Side-Chain Replacements in a Minibinder Against a Four Helix Bundle Protein

The target was a four helix bundle protein from Chitinophagaceae.

Target sequence: MENKYVDLEQRTERFSLAIRDFCVKIKKDTINLEYIKQVVRSAGSVGANYIEANDGLGNKDKKMKIRISKKEAKESAYWLRHVLVYEKVDLEKIKLELISEAQQLVLIFAAILRKLDD

Starting minibinder sequence: QLKKDVDLDNLEEAKEYIAEAFIEHEDEIARVLDLDPDDDEASDKIAELIAKVEHAENENEVQTYLDILRAYLGL

Here is the predicted structure of the unmutated complex.
Amino acid sequence: MENKYVDLEQRTERFSLAIRDFCVKIKKDTINLEYIKQVVRSAGSVGANYIEANDGLGNKDKKMKIRISKKEAKESAYWLRHVLVYEKVDLEKIKLELISEAQQLVLIFAAILRKLDD
Amino acid sequence: QLKKDVDLDNLEEAKEYIAEAFIEHEDEIARVLDLDPDDDEASDKIAELIAKVEHAENENEVQTYLDILRAYLGL
């Protein structure tokens, strides 16, 4: 089913919820639990900092929050590469799609930062 | 001004809309990128963005370039 356009706040929330749903599906061993904690935190931080950026009053404060959102999106891709899916093809596909989405969010935040430097 | 409700259900129509908007706002985008709009580097960069839009494979990738376009325009 194709997604309709969603604004960036909604898109970052969708990303965090998709990470949560992915993490629900993967095996919970002691190693994976550590990676899950990291990626759930970083994925949630992407949207949380972006929401704060949209509430900021000054260009400097907005830039700082967007930099954090970008960093957390990069970190989300990093932790996703560590999560073990034990060769389950469906989970590997979802993991790769989430990594791609994290990378796309990085591109969008970079463009926003570029405009704010204008 | 760009519409928030661009119909992403028709990917080819959405790609065309986004590509045309990159062209329409070429000078402003070039300045955001710190490029001289009259320089070949600026037109090459805009062409690169348009190519990425045209090669997008799904709605999510098309939406990425819409969001980038909106970001460059401060929307």
């Amino acid at each position: 089913m194709e997604n309709k356009y969603v604004d960036l706040e909604q898109r970052t929330e969708r990303f965090s919820l998709a990470i949560r749903d992915f993490c629900v599906k993967i095996k919970k061993d002691t190693i994976n639990l550590e990676y899950i904690k990291q990626v759930v935190r970083s994925a949630g931080s992407v949207g949380a900092n972006y929401i704060e950026a949209n509430d900021g009053l000054g260009n400097k404060d907005k830039k700082m929050k967007i930099r954090i959102s970008k960093k957390e999106a990069k970190e989300s891709a990093y932790w996703l590469r560590h999560v073990l899916v034990y060769e389950k093809v469906d989970l590997e596909k979802i993991k790769l799609e989430l990594i791609s989405e994290a990378q796309q969010l990085v591109l969008i935040f970079a463009a926003i930062l570029r405009k704010l430097d204008d | 001004q760009l519409k928030k409700d661009v119909d992403l259900d028709n990917l080819e129509e959405a790609k065309e809309y986004i590509a045309e908007a990159f062209i329409e706002h070429e000078d402003e985008i070039a300045r955001v990128l710190d490029l001289d709009p009259d320089d070949d580097e600026a037109s090459d960069k805009i062409a690169e963005l348009i190519a990425k839009v045209e090669h997008a494979e799904n709605e999510n990738e098309v939406q990425t370039y819409l969001d980038i376009l909106r970001a460059y325009l401060g929307l």

Every structure and every effect on binding reported here came from computation, not from experiment.

Design 1. Changing binder glutamate 59 to lysine sent computed binding far below that of the starting design, the first incumbent. Glu59, in helix 3, had rested against target Asn3, whereas the lysine only grazed it. Looser packing or the reversed charge may have been costly in this setting, although so small a contact change hardly explained so large a loss.

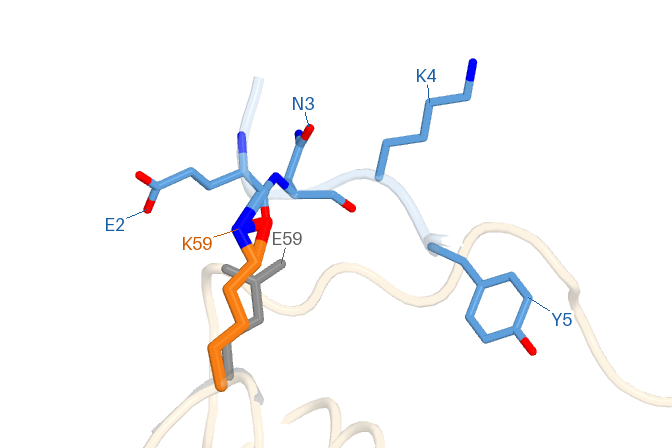
Binder glutamate 59 to lysine, with the old side chain in gray, the new one in orange, and target Glu2, Asn3, Lys4 and Tyr5 in blue. In every panel, a dashed line is a polar contact in that particular model; the text counts only contacts that most of the models share.

Design 2. Glutamate 59 to lysine was combined with alanine 21 to serine and serine 43 to alanine, and computed binding again fell sharply. The binder could not be placed reliably on the target. Its Ala21 (helix 1) and Ser43 (helix 2) had made no lasting target contact, and replacing them did not offset the lysine.

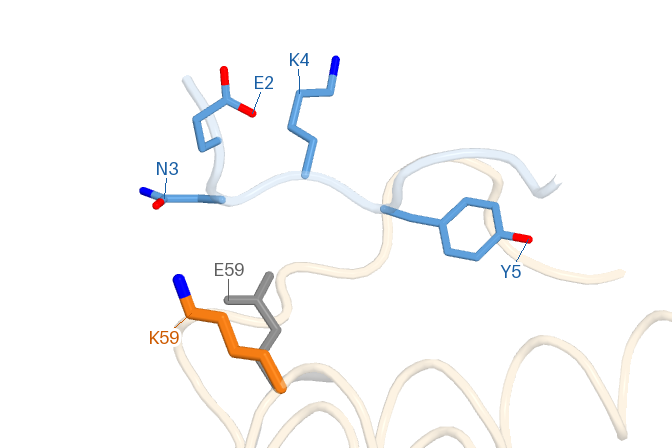
Binder glutamate 59 to lysine, shown with target Glu2, Asn3, Lys4 and Tyr5.

Design 3. Aspartate 9 to tyrosine with alanine 71 to glutamine was computed to be highly unfavorable, and no dependable bound arrangement emerged. The binder's loop residue Asp9 had only brushed target Glu2, but Ala71 in helix 3 had nestled against target Ala111 and Ile112. Glutamine may have been too long and polar for that nonpolar patch, though its effect was not isolated.

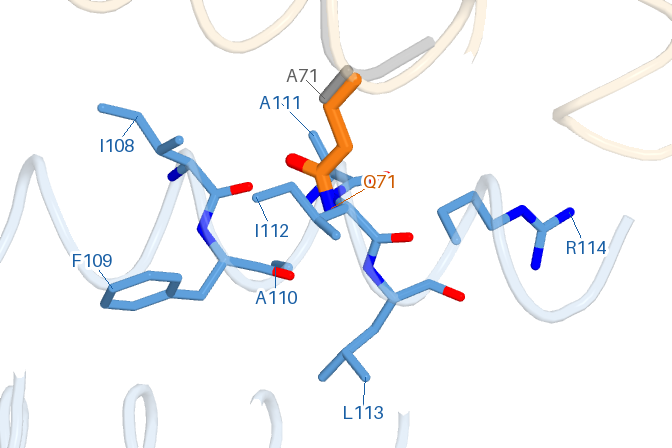
Binder alanine 71 to glutamine, overlaid on the incumbent's pose beside target residues Ile108 through Arg114.

Design 4. Computed binding went down on changing glycine 74 to valine. This binder loop position lost its faint contact with target Lys115. Elsewhere, binder Asn60 traded its hydrogen bond to target Gln104 for a backbone hydrogen bond with Arg11, while binder Tyr72 gained a backbone bond with target Lys115 and binder Leu75 met target Ile112. A branched residue may have restricted the loop and disturbed the fit.

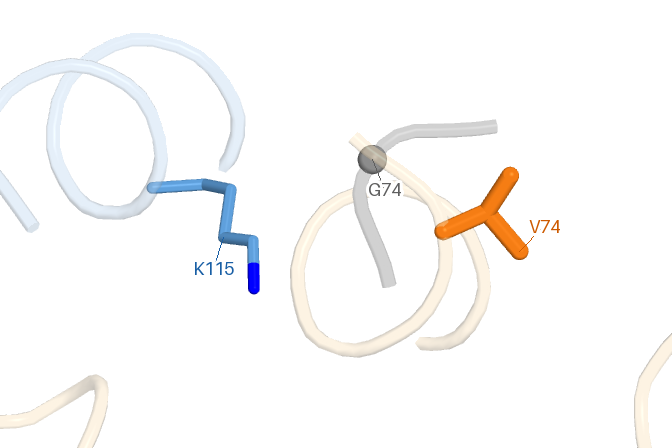
Binder glycine 74 to valine, shown with target Lys115.

Design 5. Valine 32 to glutamate, asparagine 60 to glutamine and tyrosine 72 to aspartate together lowered computed binding greatly, leaving the binder's placement uncertain. Its Val32, in helix 1, had lain against target Arg114 and Lys115. In helix 3, Asn60 had hydrogen-bonded to target Glu101 and Gln104, and Tyr72 had covered target Ala111. Placing charge at either packing site, or lengthening the amide, could have been responsible.

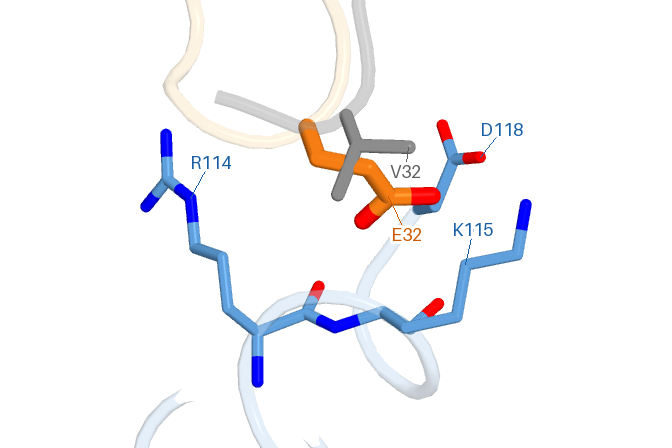
Binder valine 32 to glutamate, overlaid on the incumbent's pose with target Arg114, Lys115 and Asp118.

Design 6. The single replacement of asparagine 60 to threonine was computed to be unfavorable. Hydrogen bonds to target Glu101 and Gln104 gave way to glancing contact with those residues and Arg11. Threonine can hydrogen-bond, but its hydroxyl sits closer to the backbone and probably could not match the reach of the amide.

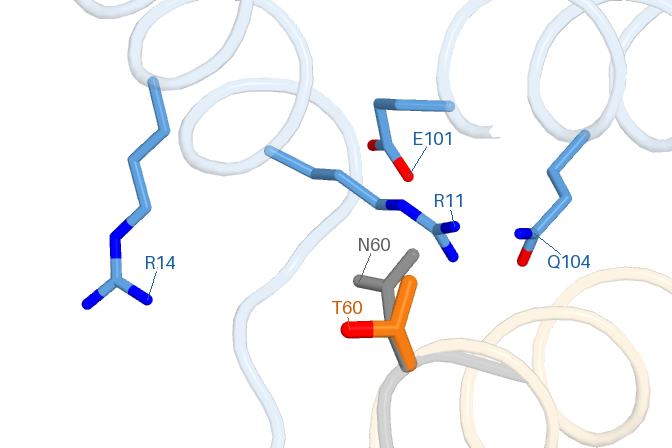
Binder asparagine 60 to threonine, shown with target Arg11, Arg14, Glu101 and Gln104.

Design 7. With asparagine 60 to alanine, computed binding dropped steeply, and the complex had no well-defined arrangement. A methyl side chain cannot hydrogen-bond to target Glu101 or Gln104. Taken with the threonine result, this suggested that the binder's Asn60 amide helped to anchor helix 3.

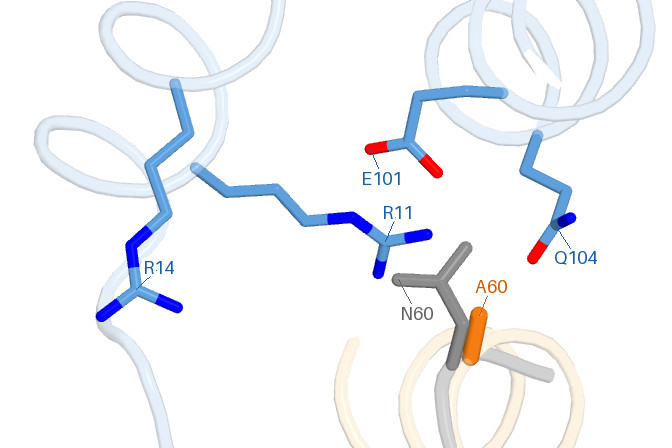
Binder asparagine 60 to alanine, shown with target Arg11, Arg14, Glu101 and Gln104.

Design 8. Arginine 31 to asparagine, asparagine 60 to tryptophan and tyrosine 72 to glutamate were jointly computed to be very unfavorable. No reliable placement was found. Binder Arg31, in helix 1, had scarcely reached target Asp118, so the likelier causes were the loss of the Asn60 amide and the arrival of a carboxylate beside nonpolar target Ala111. The starting design remained the incumbent.

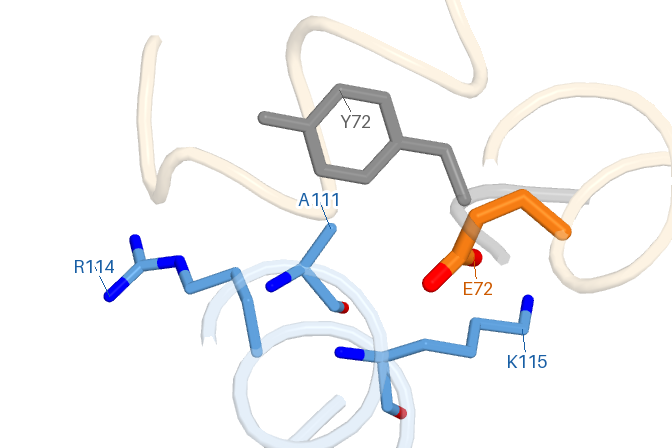
Binder tyrosine 72 to glutamate, overlaid on the incumbent's pose with target Ala111, Arg114 and Lys115.

Design 9. Leucine 33 to histidine, lysine 52 to glutamine and aspartate 67 to isoleucine raised computed binding, giving a new incumbent. In binder helix 3, Ile67 kept the contact with target Ile108 but gave up the aspartate's hydrogen bond to Tyr5 and salt bridge with Arg11. His33, in helix 1, leaned on target Arg114 in place of a backbone hydrogen bond, while position 52 in helix 2 stayed clear of the target. The binder also shifted: its Val32, Asn60 and Gln63 lost hydrogen bonds to target Arg114, Gln104 and Val6, respectively, and Asn60 gained a backbone bond with target Arg11. A better nonpolar match to Ile108 may have outweighed these losses, but no replacement was tested alone.

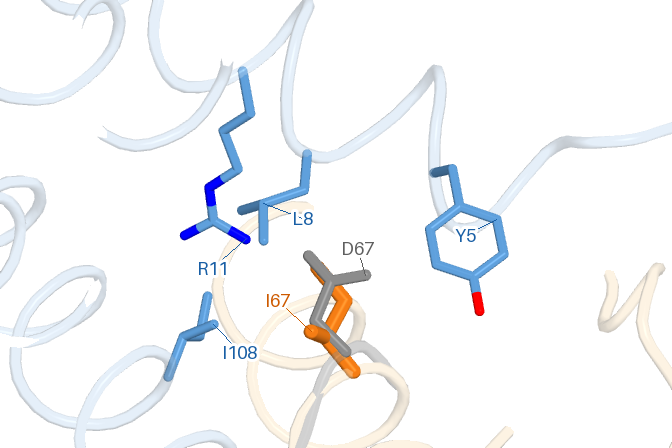
Binder aspartate 67 to isoleucine, shown with target Tyr5, Leu8, Arg11 and Ile108.

Design 10. Tyrosine 72 to leucine left computed binding essentially unchanged, and the incumbent stood. Leucine kept the contact with target Ala111 and added packing against Arg114, but the backbone hydrogen bond with Lys115 disappeared. Binder Asn60 switched from target Arg11 back to Gln104. An aliphatic side chain apparently served about as well as the aromatic ring.

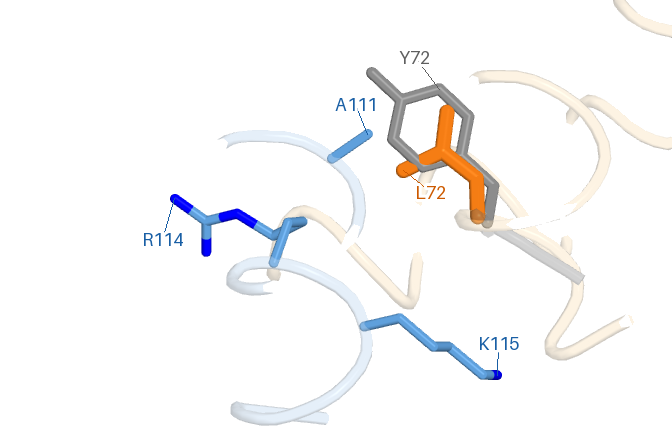
Binder tyrosine 72 to leucine, shown with target Ala111, Arg114 and Lys115.

Design 11. After aspartate 5 to asparagine and valine 62 to alanine, computed binding went up, and both replacements were kept. The binder's loop position 5, previously unengaged, now lay against target Tyr5. Position 62 in helix 3 remained out of contact, and binder Asn60 lost its backbone bond with target Arg11. A neutral amide may have approached the ring more easily than a carboxylate, although an indirect effect of Ala62 was also possible.

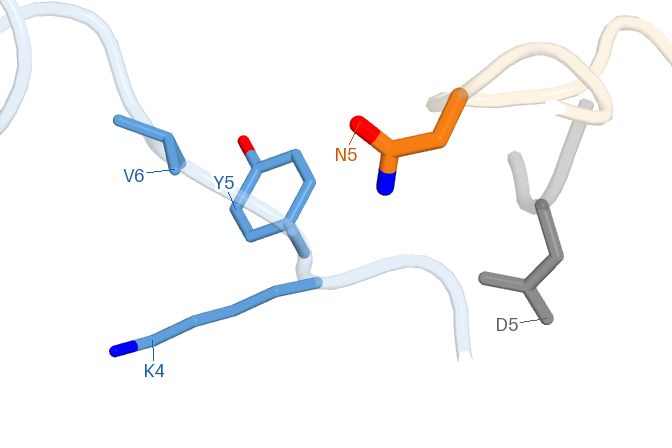
Binder aspartate 5 to asparagine, with the old binder overlaid on the new pose beside target Lys4, Tyr5 and Val6.

Design 12. Pairing leucine 8 to phenylalanine with threonine 64 to glutamine caused a large fall in computed binding and left the bound geometry unresolved. Binder Thr64, in helix 3, had hydrogen-bonded to target Arg11 and Gln104 while fitting against Gln104 and Ile108. Its hydroxyl and methyl groups suited that mixed surface, perhaps better than a long amide could. Extra bulk in the loop, where binder Leu8 had met target Asn3, may also have contributed.

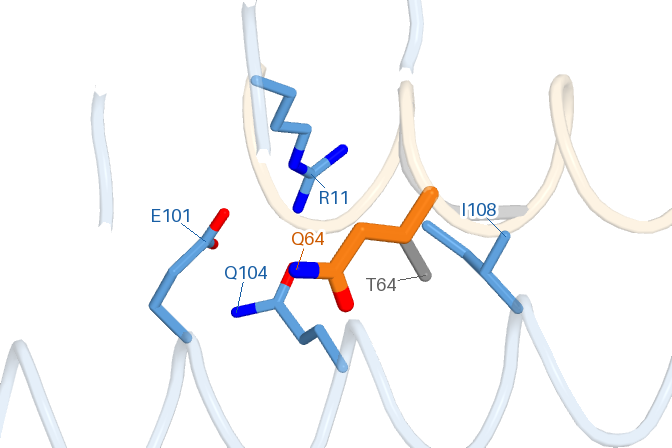
Binder threonine 64 to glutamine, overlaid on the incumbent's pose with target Arg11, Glu101, Gln104 and Ile108.

Design 13. Serine 43 to lysine, glutamate 59 to lysine, tyrosine 72 to leucine and leucine 75 to glutamate were together computed to be favorable, and all entered the incumbent. Binder Leu72 reached target Arg114 as well as Ala111, and the terminal Glu75 skimmed target Lys4. Target Arg11 gained a backbone hydrogen bond with binder Asn60 and a hydrogen bond with binder Gln63. Neither new lysine engaged the target steadily, and no single replacement could be credited. Lys59, damaging earlier, may have been tolerated because position 59 had already moved off target Asn3.

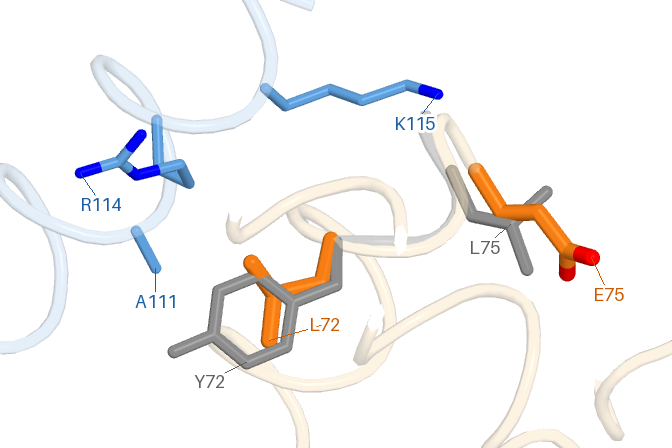
Binder tyrosine 72 to leucine and leucine 75 to glutamate, shown with target Ala111, Arg114 and Lys115.

Design 14. Valine 32 to asparagine with arginine 70 to asparagine drove computed binding far down. Binder position 32 lost its packing against target Arg114 and Lys115, and position 70 in helix 3 lost a marginal contact with target Asp7. Arginine and lysine have long hydrocarbon stems, which plausibly suited valine better than a polar residue. Design 5 agreed, though neither design isolated position 32.

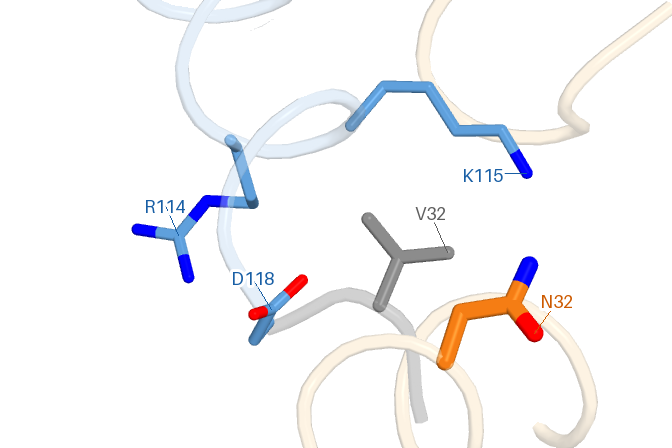
Binder valine 32 to asparagine, shown with target Arg114, Lys115 and Asp118.

Design 15. The combination of glutamate 28 to asparagine, glutamate 61 to glutamine and isoleucine 67 to valine was computed to be strongly unfavorable. Binder position 28 in helix 1 lost its light touch on target Lys115, Gln61 in helix 3 only brushed target Ser100 and Gln104, and Val67 still met target Ile108. Binder Asn60 lost its backbone bond with target Arg11. These modest changes did not fully explain the drop, although reduced nonpolar bulk or the removal of negative charge may have mattered.

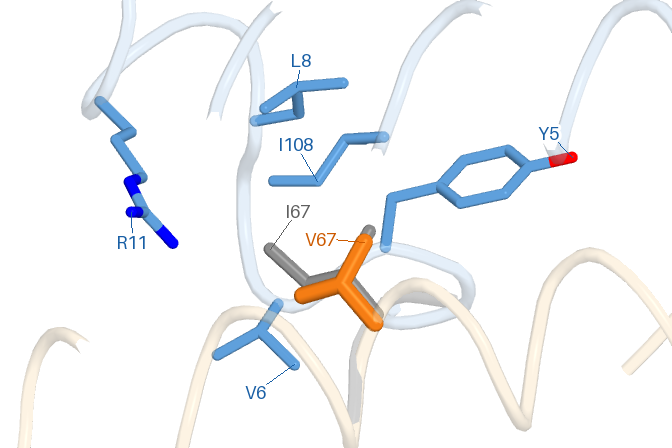
Binder isoleucine 67 to valine, shown with target Tyr5, Val6, Leu8, Arg11 and Ile108.

Design 16. Glutamine 63 to alanine increased computed binding and was carried forward. This helix 3 position surrendered its hydrogen bond to target Arg11 and instead sat against target Tyr5. Binder Leu8 and Lys59 also closed around that tyrosine, and binder Ile67 reached target Val6. The smaller side chain probably made room for the ring, allowing packing that was worth more than the lost bond.

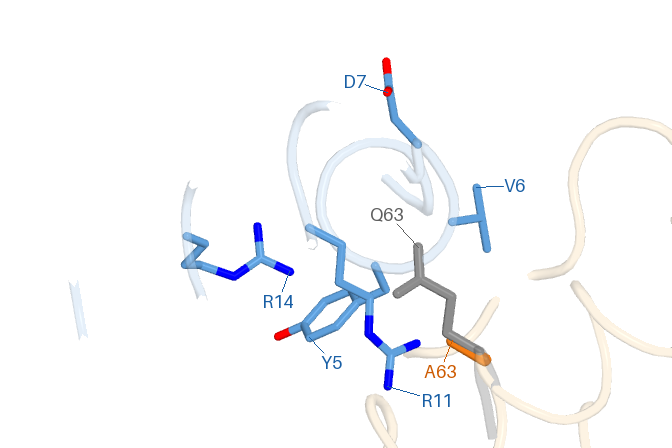
Binder glutamine 63 to alanine, shown with target Tyr5, Val6, Asp7, Arg11 and Arg14.

Design 17. Valine 6 to leucine, asparagine 60 to serine, leucine 66 to methionine and glycine 74 to lysine brought computed binding down severely, with no trustworthy placement of the binder. Its loop residue Val6 had formed a backbone hydrogen bond with target Glu2, while its Leu66 and Gly74 had been peripheral. Asn60 had engaged target Tyr5, Arg11 and Glu101. Given the earlier single replacements, losing Asn60 or Gly74 was a plausible cause.

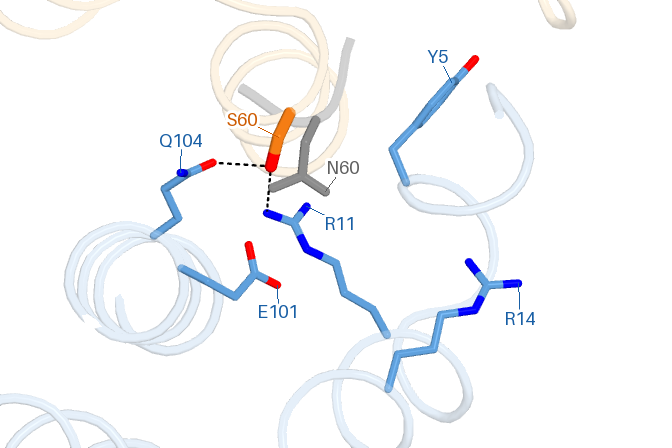
Binder asparagine 60 to serine, shown with target Tyr5, Arg11, Arg14, Glu101 and Gln104.

Design 16 was the best overall, with computed binding far above that of the start and a confidently predicted interface. It carried the replacements of designs 9, 11, 13 and 16.

Final sequence: QLKKNVDLDNLEEAKEYIAEAFIEHEDEIARVHDLDPDDDEAKDKIAELIAQVEHAENKNEAATYLIILRALLGE

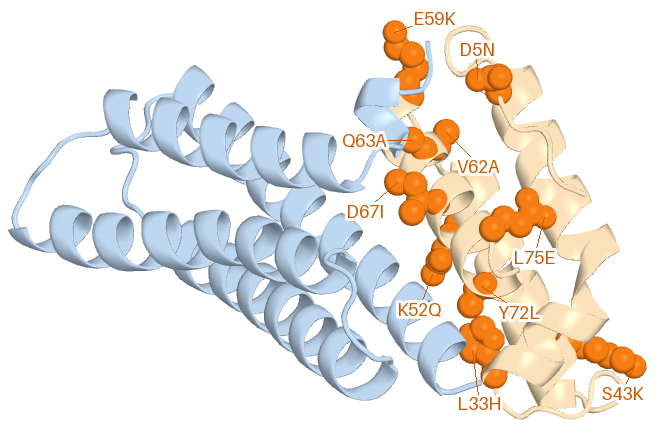
The final complex, with the target in pale blue, the binder in pale orange, and side chains that differ from the start as orange spheres.

The predictions favored a binder whose helix 3 presented a largely nonpolar face to the target. Binder Ile67, Ile68, Ala71 and Leu72 together covered target Val6, Leu107, Ile108, Ala111 and Ile112, with tyrosine about as good as leucine at position 72. Compact polar side chains lay beside this patch: binder Asn60 hydrogen-bonded to target Glu101 and Arg11, and binder Thr64 to target Arg11 and Gln104. A small residue was favored at binder position 63, where alanine joined Leu8, Lys59 and Asn60 around target Tyr5. At the edges, binder Val32 and His33 rested on target Arg114, while binder Asp34 and Arg70 formed salt bridges with target Arg114 and Glu2, respectively.

The predictions argued most directly against replacing binder Asn60 and against valine in place of Gly74, while the effect of lysine at position 59 appeared to depend on its surroundings. With less certainty, because the replacements came in groups, they also disfavored polar residues at binder position 32, glutamine at 64 or 71, valine at 67 and acidic side chains at 72.